# Reading a minibinder interface through its side chains

One tyrosine stands out among the aliphatic and charged side chains of our binding site, offering both a ring to lean on and a hydroxyl to bond with. It belongs to the target, a probable bacterial nicotinate-nucleotide pyrophosphorylase (carboxylating), which we approach with a 65-residue minibinder.

Target sequence: MRELADKEILEIIRRALDEDIGAGDITTEALFPKPKIIQAVIIAGGEGVLSGISVAMAAFVMRDSKIKFMPLVADGEWVEPEKQIAYIEGDPNAILTAERTALNFLSHLSGIATLTEQFVEAVKPHKVKIMDTRKTAPGLRILEKYAVGVGGGANHRLGLHDQILIKDNHLAALGYDWEAVARAIEASRGKKIKVEVEVQDIDQFKHVIGLNPDIIMLDNMSLKEIKAAVALRRDEGHYGLQLEASGGINLKNVKRTAATGVDMISVGALTHSAKAIDFSLEIVR

Starting binder: MTEKELIIQMEQAFLYVAYKFFKKAMKGGGEEFDFDGGTLRNEDDFKELAKKVRKKTKKLLKEYD

Backbone model:
């Protein structure tokens, strides 16, 4: 789970505010030309796991440091329709101007956390990690990976710099030179960098398992092939090898995939297809 | 609230989520939760995470002066 106290996260929020506001909120400025204090409440319009309350707070506070923002619900807590999420007090030129940006973060991140929790619950009682991917909204990855963590998921590598993942396209570009792959695995051990290799069938798996990577990703493989890979790991004594199932995973098939004995299941849909949870802001006085 | 106070509030929000997951792990059932390159299984894991996070936040706050 990604830490929220980070300069990059503050920059993401600032850019989202700049996108919506531009040169100014001309409607709110026209209606409220003089200083005024109003009170508002953020209310849930749907049910799920709350994620992004401090990001929403940051959007208001960065607009006007005199805003009072009081969270009533913490990240990771369940919300239902009509639940009061936060109390806000301040100038309408801050509250109304930042409203959409703040609610957009809250809605989006809560959607990711909620979908992640659904996958985590669906695989119980199997001991398997639900993993995110790099299939994230451009520029939002750090926040989206945080929301996966809030939902009880685990983070795959943050980016290309973080860990080696040899994919099908890398293997094809190498002409399937297994000796080059073996050399890369050995070099990474000297640097203590984990290596993952993606395979697409049991025949590729049999080649790769002998190269002793840290992780093998079973990409778009059938349940029968996944079970065969798990059995081969056991029967050939590869006790340190982790197996990750990936590709085509959804709520209908995730439990069966978990039952195969893989250690991890990566789900691109957590960050590219999560339905937003609705929130509204209501003026109280 | 200053930007420094905002950064502290964001740290607290993160640590609260981590605290909830450590408590869930301690109830038994063998659940483990990954953070920041470590595994959260027990109170000592949470204390170590909190120490690391607080140290990182302290360094960040100095850059905002």
């Amino acid at each position: 789970m990604r830490e929220l106290a980070d300069k990059e996260i503050l920059e993401i929020i600032r850019r989202a505010l700049d996108e919506d506001i531009g040169a100014g909120d001309i409607t709110t400025e026209a209606l409220f030309p003089k200083p005024k204090i109003i009170q508002a409440v953020i209310i849930a319009g749907g049910e799920g796991v709350l994620s992004g309350i401090s990001v929403a707070m940051a959007a208001f506070v960065m607009r006007d440091s005199k805003i009072k923002f009081m969270p009533l619900v913490a990240d990771g807590e369940w919300v239902e329709p009509e639940k009061q999420i936060a109390y806000i007090e301040g100038d309408p030129n801050a509250i109304l101007t930042a409203e959409r940006t703040a609610l957009n973060f809250l809605s989006h991140l809560s959607g990711i956390a909620t979908l992640t929790e659904q996958f985590v619950e669906a695989v119980k009682p199997h001991k398997v990690k639900i993993m995110d991917t790099r299939k994230t909204a451009p520029g939002l990855r750090i926040l989206e990976k945080y929301a996966v963590g809030v939902g009880g998921g685990a983070n795959h590598r943050l980016g290309l710099h973080d860990q080696i993942l040899i994919k099908d396209n890398h293997l094809a570009a190498l002409g399937y030179d297994w000796e080059a792959v073996a050399r890369a695995i050995e070099a990474s051990r000297g640097k203590k960098i984990k290596v993952e290799v993606e395979v697409q069938d049991i025949d590729q798996f049999k080649h790769v398992i002998g190269l002793n990577p840290d992780i093998i990703m079973l990409d778009n493989m059938s349940l029968k092939e996944i079970k065969a890979a798990v059995a081969l790991r056991r029967d050939e004594g590869h006790y340190g090898l982790q197996l990750e199932a990936s590709g085509g995973i959804n709520l209908k098939n995730v439990k069966r995939t978990a039952a195969t004995g893989v250690d991890m299941i990566s789900v691109g849909a957590l960050t590219h297809s999560a339905k937003a949870i609705d929130f509204s802001l209501e003026i109280v006085r | 609230m200053t930007e420094k106070e905002l950064i502290i509030q964001m740290e607290q929000a993160f640590l609260y989520v981590a605290y909830k997951f450590f408590k869930k792990a301690m109830k038994g059932g063998g659940e483990e939760f990954d953070f920041d390159g470590g595994t959260l299984r027990n109170e000592d894991d949470f204390k170590e995470l909190a120490k690391k996070v607080r140290k990182k936040t302290k360094k960040l706050l100095k850059e905002y002066d």

Every structure and binding verdict here comes from computation, not experiment. Each mutant is made from the baseline, the best binder so far, and compared with it.

## Mutant 1

Which way does affinity move with M to H at position 10 and D to Y at position 34?

Prediction: sharply downward. In the baseline, binder M10 on the first helix nestles against target L4, A5 and L10, while binder D34 on a strand forms a salt bridge with target K129. The mutant cannot be placed reliably, but a polar ring in a greasy patch and a lost charge pair could both hurt.

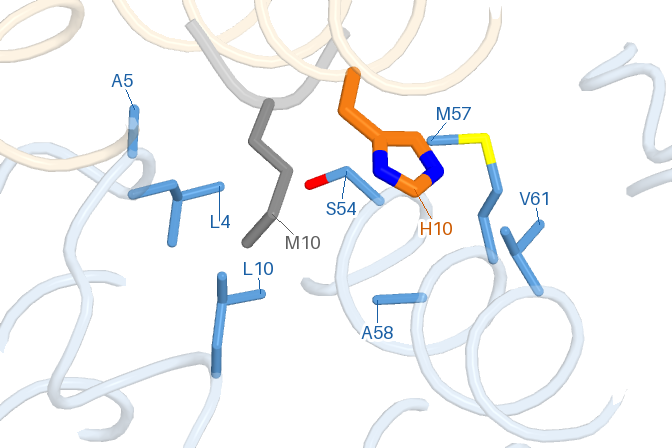
M to H at position 10 near target L4, A5 and L10, with the old side chain gray, the new one orange and target residues blue. Dashes in these pictures mark polar contacts in a single prediction; the discussion ignores those that don't recur across predictions.

## Mutant 2

Is binding enhanced by A to T at position 18, F to A at position 21 and G to D at position 37?

Prediction: no, it is greatly diminished. Binder F21 rests on target V150 and G152, whereas binder A18 only grazes the target and G37 has no lasting partner. No dependable arrangement emerges afterward. Losing the ring's hydrophobic surface is a plausible cause, though the three mutations cannot be separated.

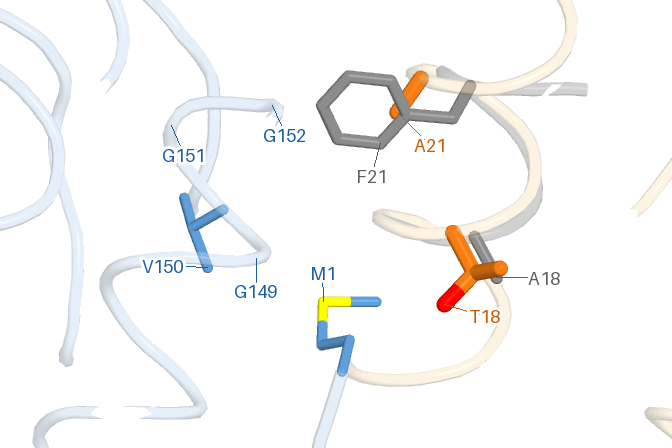
F to A at position 21 and A to T at position 18, with target M1, V150 and G152.

## Mutant 3

Which binds more strongly, the baseline or a mutant with Q to M at position 9 and L to F at position 49?

Prediction: the baseline. Binder Q9 lies against target M57, and binder L49, on the second helix, makes no consistent contact. Two methionines sound compatible, but the mutant's placement is uncertain, and the contacts do not explain the loss.

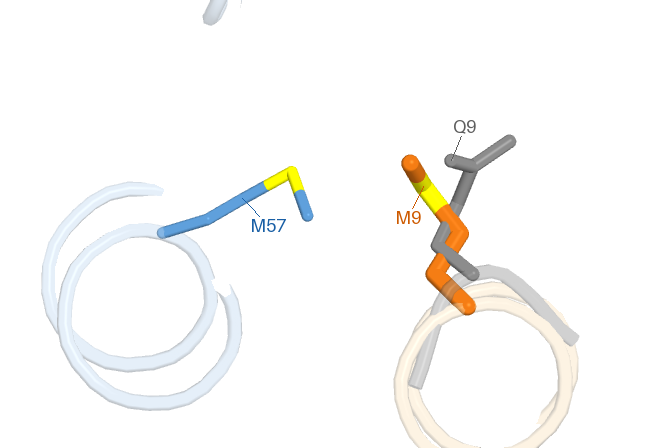
Q to M at position 9, beside target M57.

## Mutant 4

Can a mutant with A to I at position 18 and V to R at position 53 out-bind the baseline?

Prediction: no, it falls short. Binder A18 brushes target M1, and binder V53 touches target E3. Arginine might pair with that glutamate, yet no trustworthy model shows it doing so. Either larger side chain may be hard to accommodate.

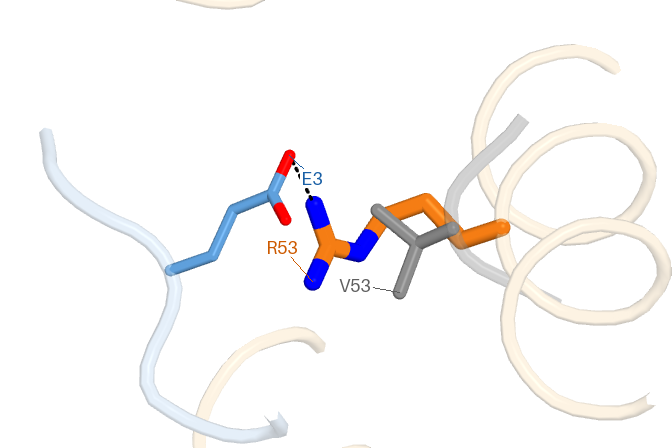
V to R at position 53, beside target E3.

## Mutant 5

Does L to H at position 6 strengthen or weaken the complex?

Prediction: it weakens it severely. Binder L6, on the first helix, sits against A58 on a target helix. The histidine's contacts are unresolved, but this lone mutation ties the loss to position 6. A polar ring probably suits this nonpolar surface much less well than leucine.

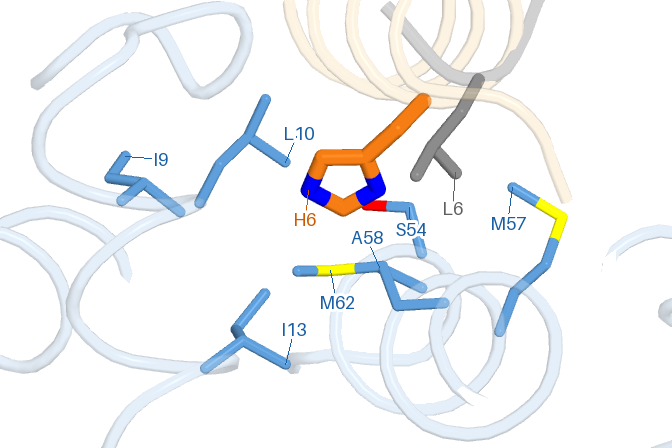
L to H at position 6, among target L10, M57, A58 and M62.

## Mutant 6

Would you expect E to D at position 3, Q to F at position 9 and K to D at position 24 to destabilise the complex?

Prediction: yes, substantially. Shortening binder E3 may break its salt bridge with target R14, and phenylalanine may crowd target M57. Replacing binder K24 could ease repulsion from target K124, but no net benefit appears. Without a credible bound structure, these remain inferences.

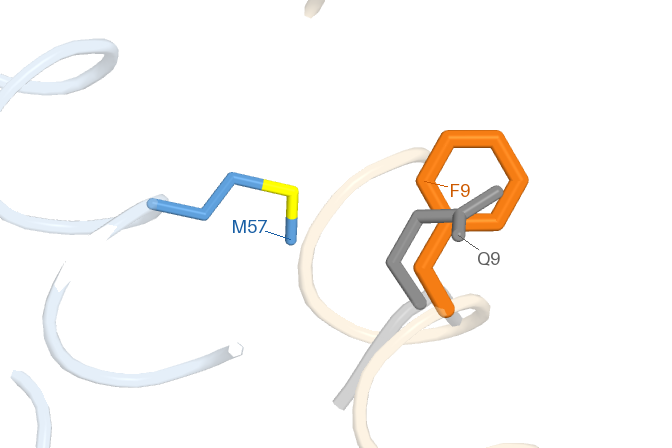
Q to F at position 9, next to target M57.

## Mutant 7

In which direction does Y to I at position 16 shift affinity?

Prediction: downward. Binder Y16 leans on target A74 and hydrogen-bonds to target E77. We cannot locate the isoleucine confidently, but it has no hydroxyl for that bond, and its branched shape is also less comfortable in a helix than a straight chain. Either could contribute.

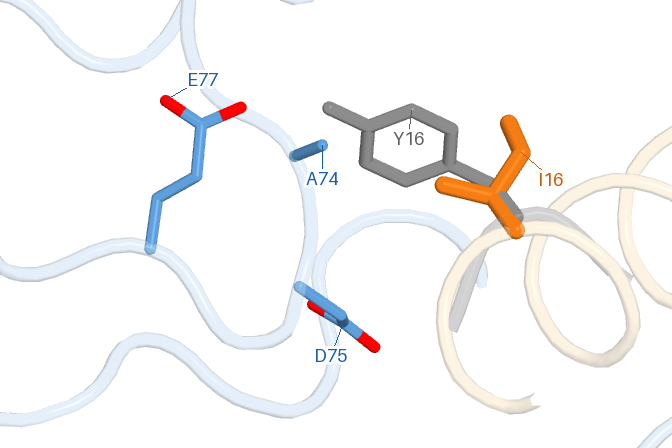
Y to I at position 16, with target A74, D75 and E77.

## Mutant 8

Does binding improve with Q to W at position 9, K to D at position 24 and E to D at position 32?

Prediction: no, it drops steeply. Tryptophan replaces the glutamine beside target M57, the charge near target K124 reverses, and binder E32, a loop residue with no stable partner, shortens. The new interface is undefined. Each hydrophobic replacement of binder Q9 has accompanied a loss, but always alongside other mutations.

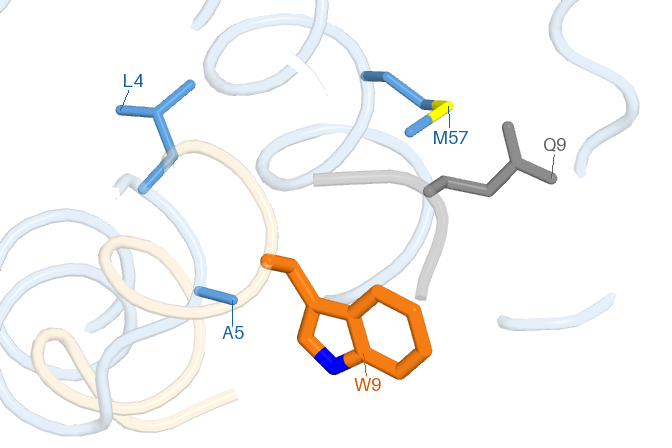
Q to W at position 9, with target L4, A5 and M57.

## Mutant 9

Rank I to W at position 7 against the baseline: which binds more tightly?

Prediction: the baseline, by a wide margin. Binder I7 meets target L10 in a compact aliphatic contact, while the mutant finds no convincing fit. Tryptophan is hydrophobic too, so its size and shape are the likelier problem.

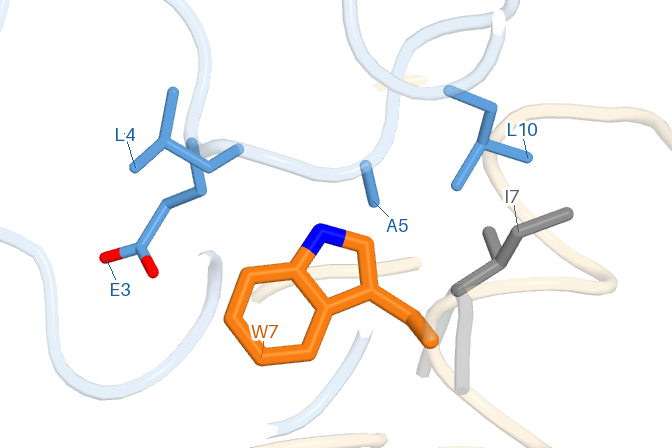
I to W at position 7, near target L4, A5 and L10.

## Mutant 10

Can G to Y at position 30, together with D to M at position 36, beat the baseline?

Prediction: yes, by a large margin. Both original loop residues only skim the target. Now binder Y30 lies along target K127, V128 and K129 and hydrogen-bonds to the V128 backbone. Binder M36 settles against target R2, I142 and Y146, the site's tyrosine, while its backbone bonds to target R2 and N155.

The loops seem to become anchors, outweighing the first helix's lost contacts with target R14 and L10, although we cannot divide the credit. Both mutations enter the baseline.

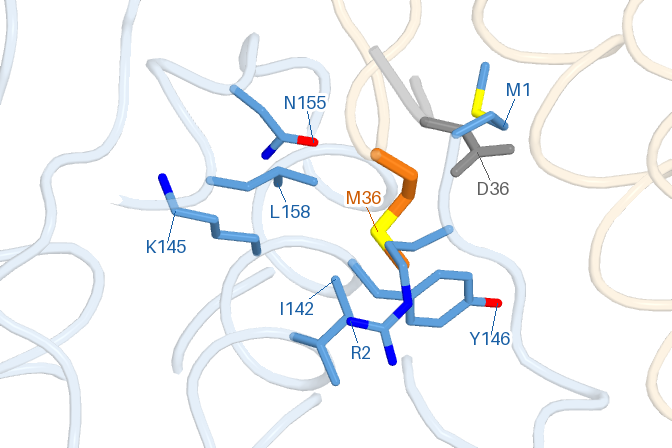
D to M at position 36, among target R2, I142, Y146 and N155.

## Mutant 11

Do F to L at position 35 and V to E at position 53 tighten or loosen the complex?

Prediction: they loosen it considerably. Binder F35, on the strand, covers target Y146 and G149, and binder V53 touches target E3. The mutant has no reliable placement. Leucine may give up aromatic packing, and the new glutamate may repel the target's.

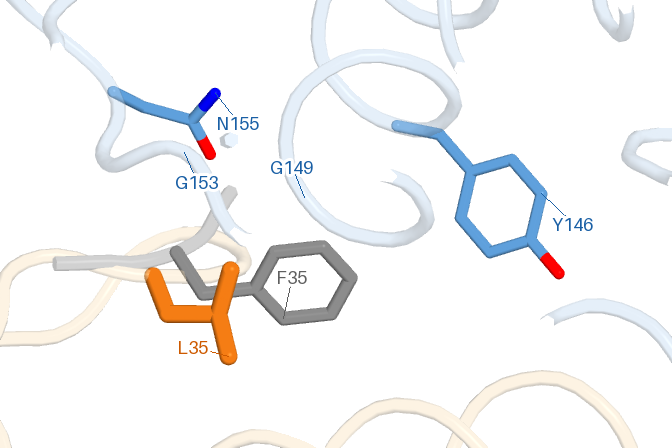
F to L at position 35, with target Y146 and G149.

## Mutant 12

Should G to Y at position 37 destabilise the complex?

Prediction: yes, markedly. Binder G37 sits just within reach of target M1 and L158, and where tyrosine would go is uncertain. The loop may need glycine's small size or backbone freedom to seat neighbouring M36.

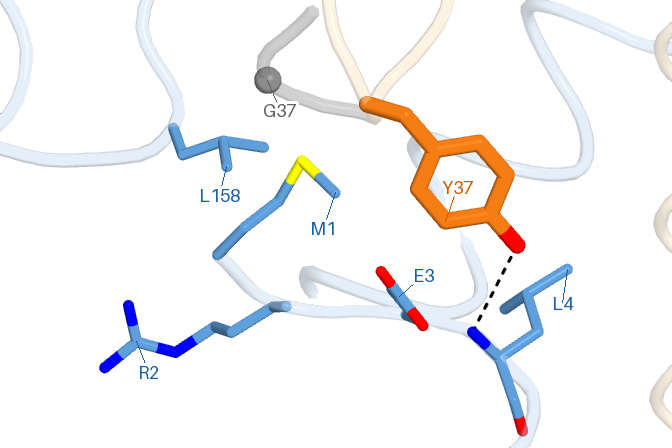
G to Y at position 37, near target M1, R2 and L158.

## Mutant 13

Does affinity rise or fall with E to M at position 32?

Prediction: it falls a long way. In this baseline, binder E32 lies against target K129 and forms a salt bridge with it. Methionine manages only a backbone hydrogen bond to that lysine, suggesting that the charge matters. Elsewhere, binder I7 regains target L10, while binder Y16 leaves target A74.

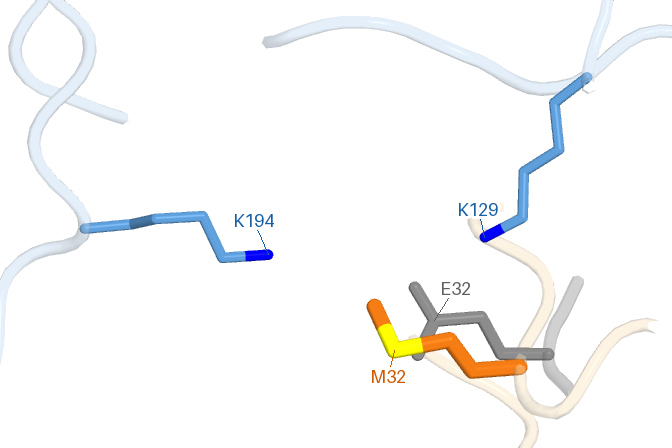
E to M at position 32, with target K129 and K194.

## Mutant 14

Is binding enhanced by F to I at position 14?

Prediction: no, it is much diminished. From the first helix, binder F14 spans target E3, L4 and Y146. The mutant's contacts cannot be assigned, but a smaller, branched side chain probably cannot bridge the target's N-terminal loop and its tyrosine as the ring does.

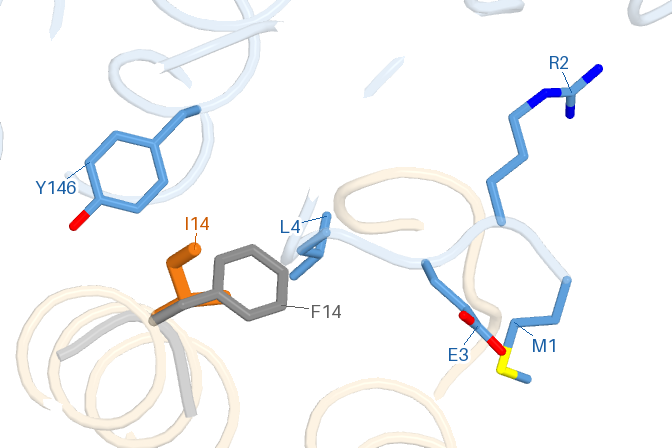
F to I at position 14, among target E3, L4 and Y146.

## Mutant 15

Which holds the target more strongly, the baseline or F to M at position 21?

Prediction: the mutant appears far stronger. Binder F21 touches target G76, V150 and G152. Methionine keeps only V150, while binder F33 gains contact with target G149. Perhaps a flexible chain preserves hydrophobic contact that alanine could not supply, while letting the strand settle closer. M21 joins the baseline.

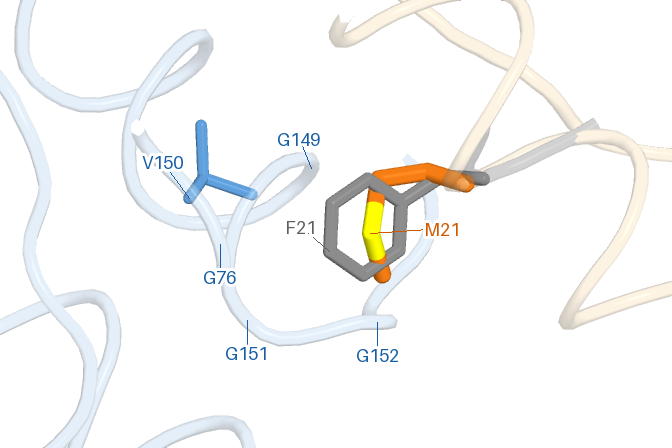
F to M at position 21, with target G76, V150 and G152.

## Mutant 16

Can Y to M at position 16, V to T at position 17 and L to F at position 49 together out-bind the baseline?

Prediction: yes, they can. Binder M16 gives up the contact with target A74, and binder T17 keeps target Y146 but loses D75. Binder F49 touches target M1, as leucine does in this baseline, and binder K52 and V53 now join it there.

A closer fit around the target's N terminus may outweigh the losses, but no single mutation earns the credit, and F49 also appears in the unsuccessful mutant 3. All three are carried forward.

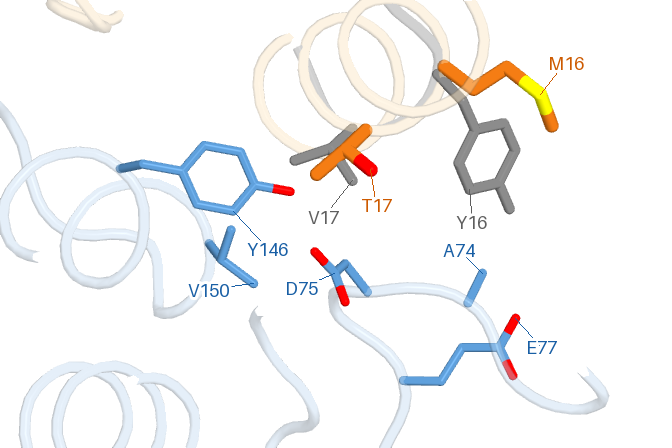
V to T at position 17 and Y to M at position 16, with target A74, D75 and Y146.

## Mutant 17

Do F to N at position 14, F to Y at position 49 and V to Y at position 53 strengthen or weaken the complex?

Prediction: they weaken it. Binder N14 merely grazes target S54 and Y146, losing the ring's packing. Neither new tyrosine keeps hold of target M1, and binder M36 separates from target R2 and E3. The grip on the target's N terminus seems to loosen, so the baseline stays.

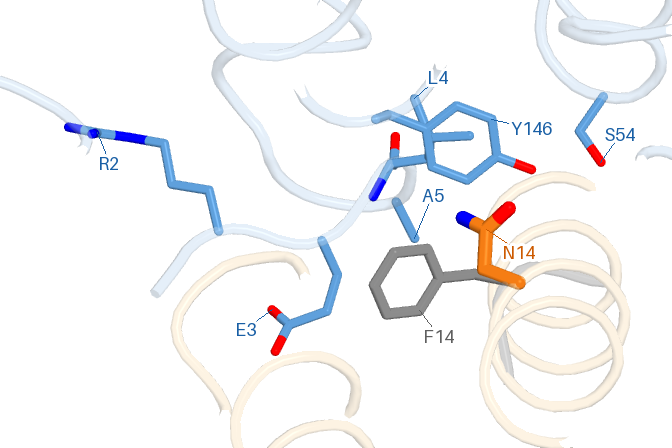
F to N at position 14, with target E3, L4, S54 and Y146.

## What this target wants

The best design is mutant 16, predicted to bind far better than the start. It carries the new residues M16, T17, M21, Y30, M36 and F49.

Final binder: MTEKELIIQMEQAFLMTAYKMFKKAMKGGYEEFDFMGGTLRNEDDFKEFAKKVRKKTKKLLKEYD

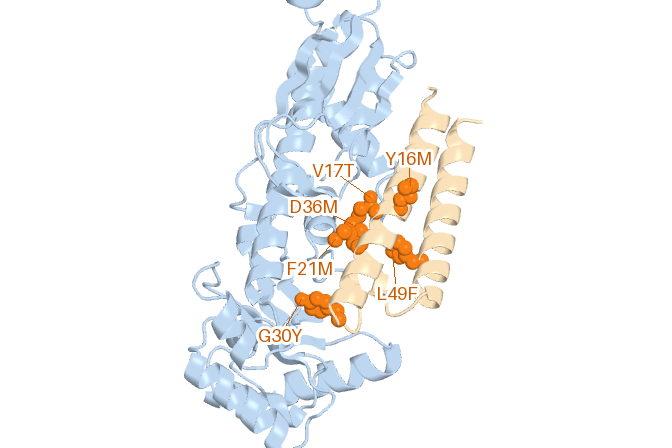
The final complex, with the target pale blue, the binder pale orange and side chains that differ from the start as orange spheres.

On the binder's first helix, the predictions favor aliphatic side chains at positions 6, 7 and 10, facing the patch around target L10 and A58. They prefer an aromatic ring at position 14, against target L4 and Y146, and flexible methionine at position 21, against target V150.

In the binder's loops and strand, they favor Y30 and M36, tested only as a pair, which combine packing with hydrogen bonds involving backbone. An acid at position 32 suits target K129. With less direct support, so does an acid at position 34, while binder F35 covers target Y146, and nonpolar F49 and V53 on the second helix meet target M1.

The predictions argue against histidine in the hydrophobic patch, bulky rings at binder positions 7 and 37, and removing the ring at position 14 or the charge at position 32.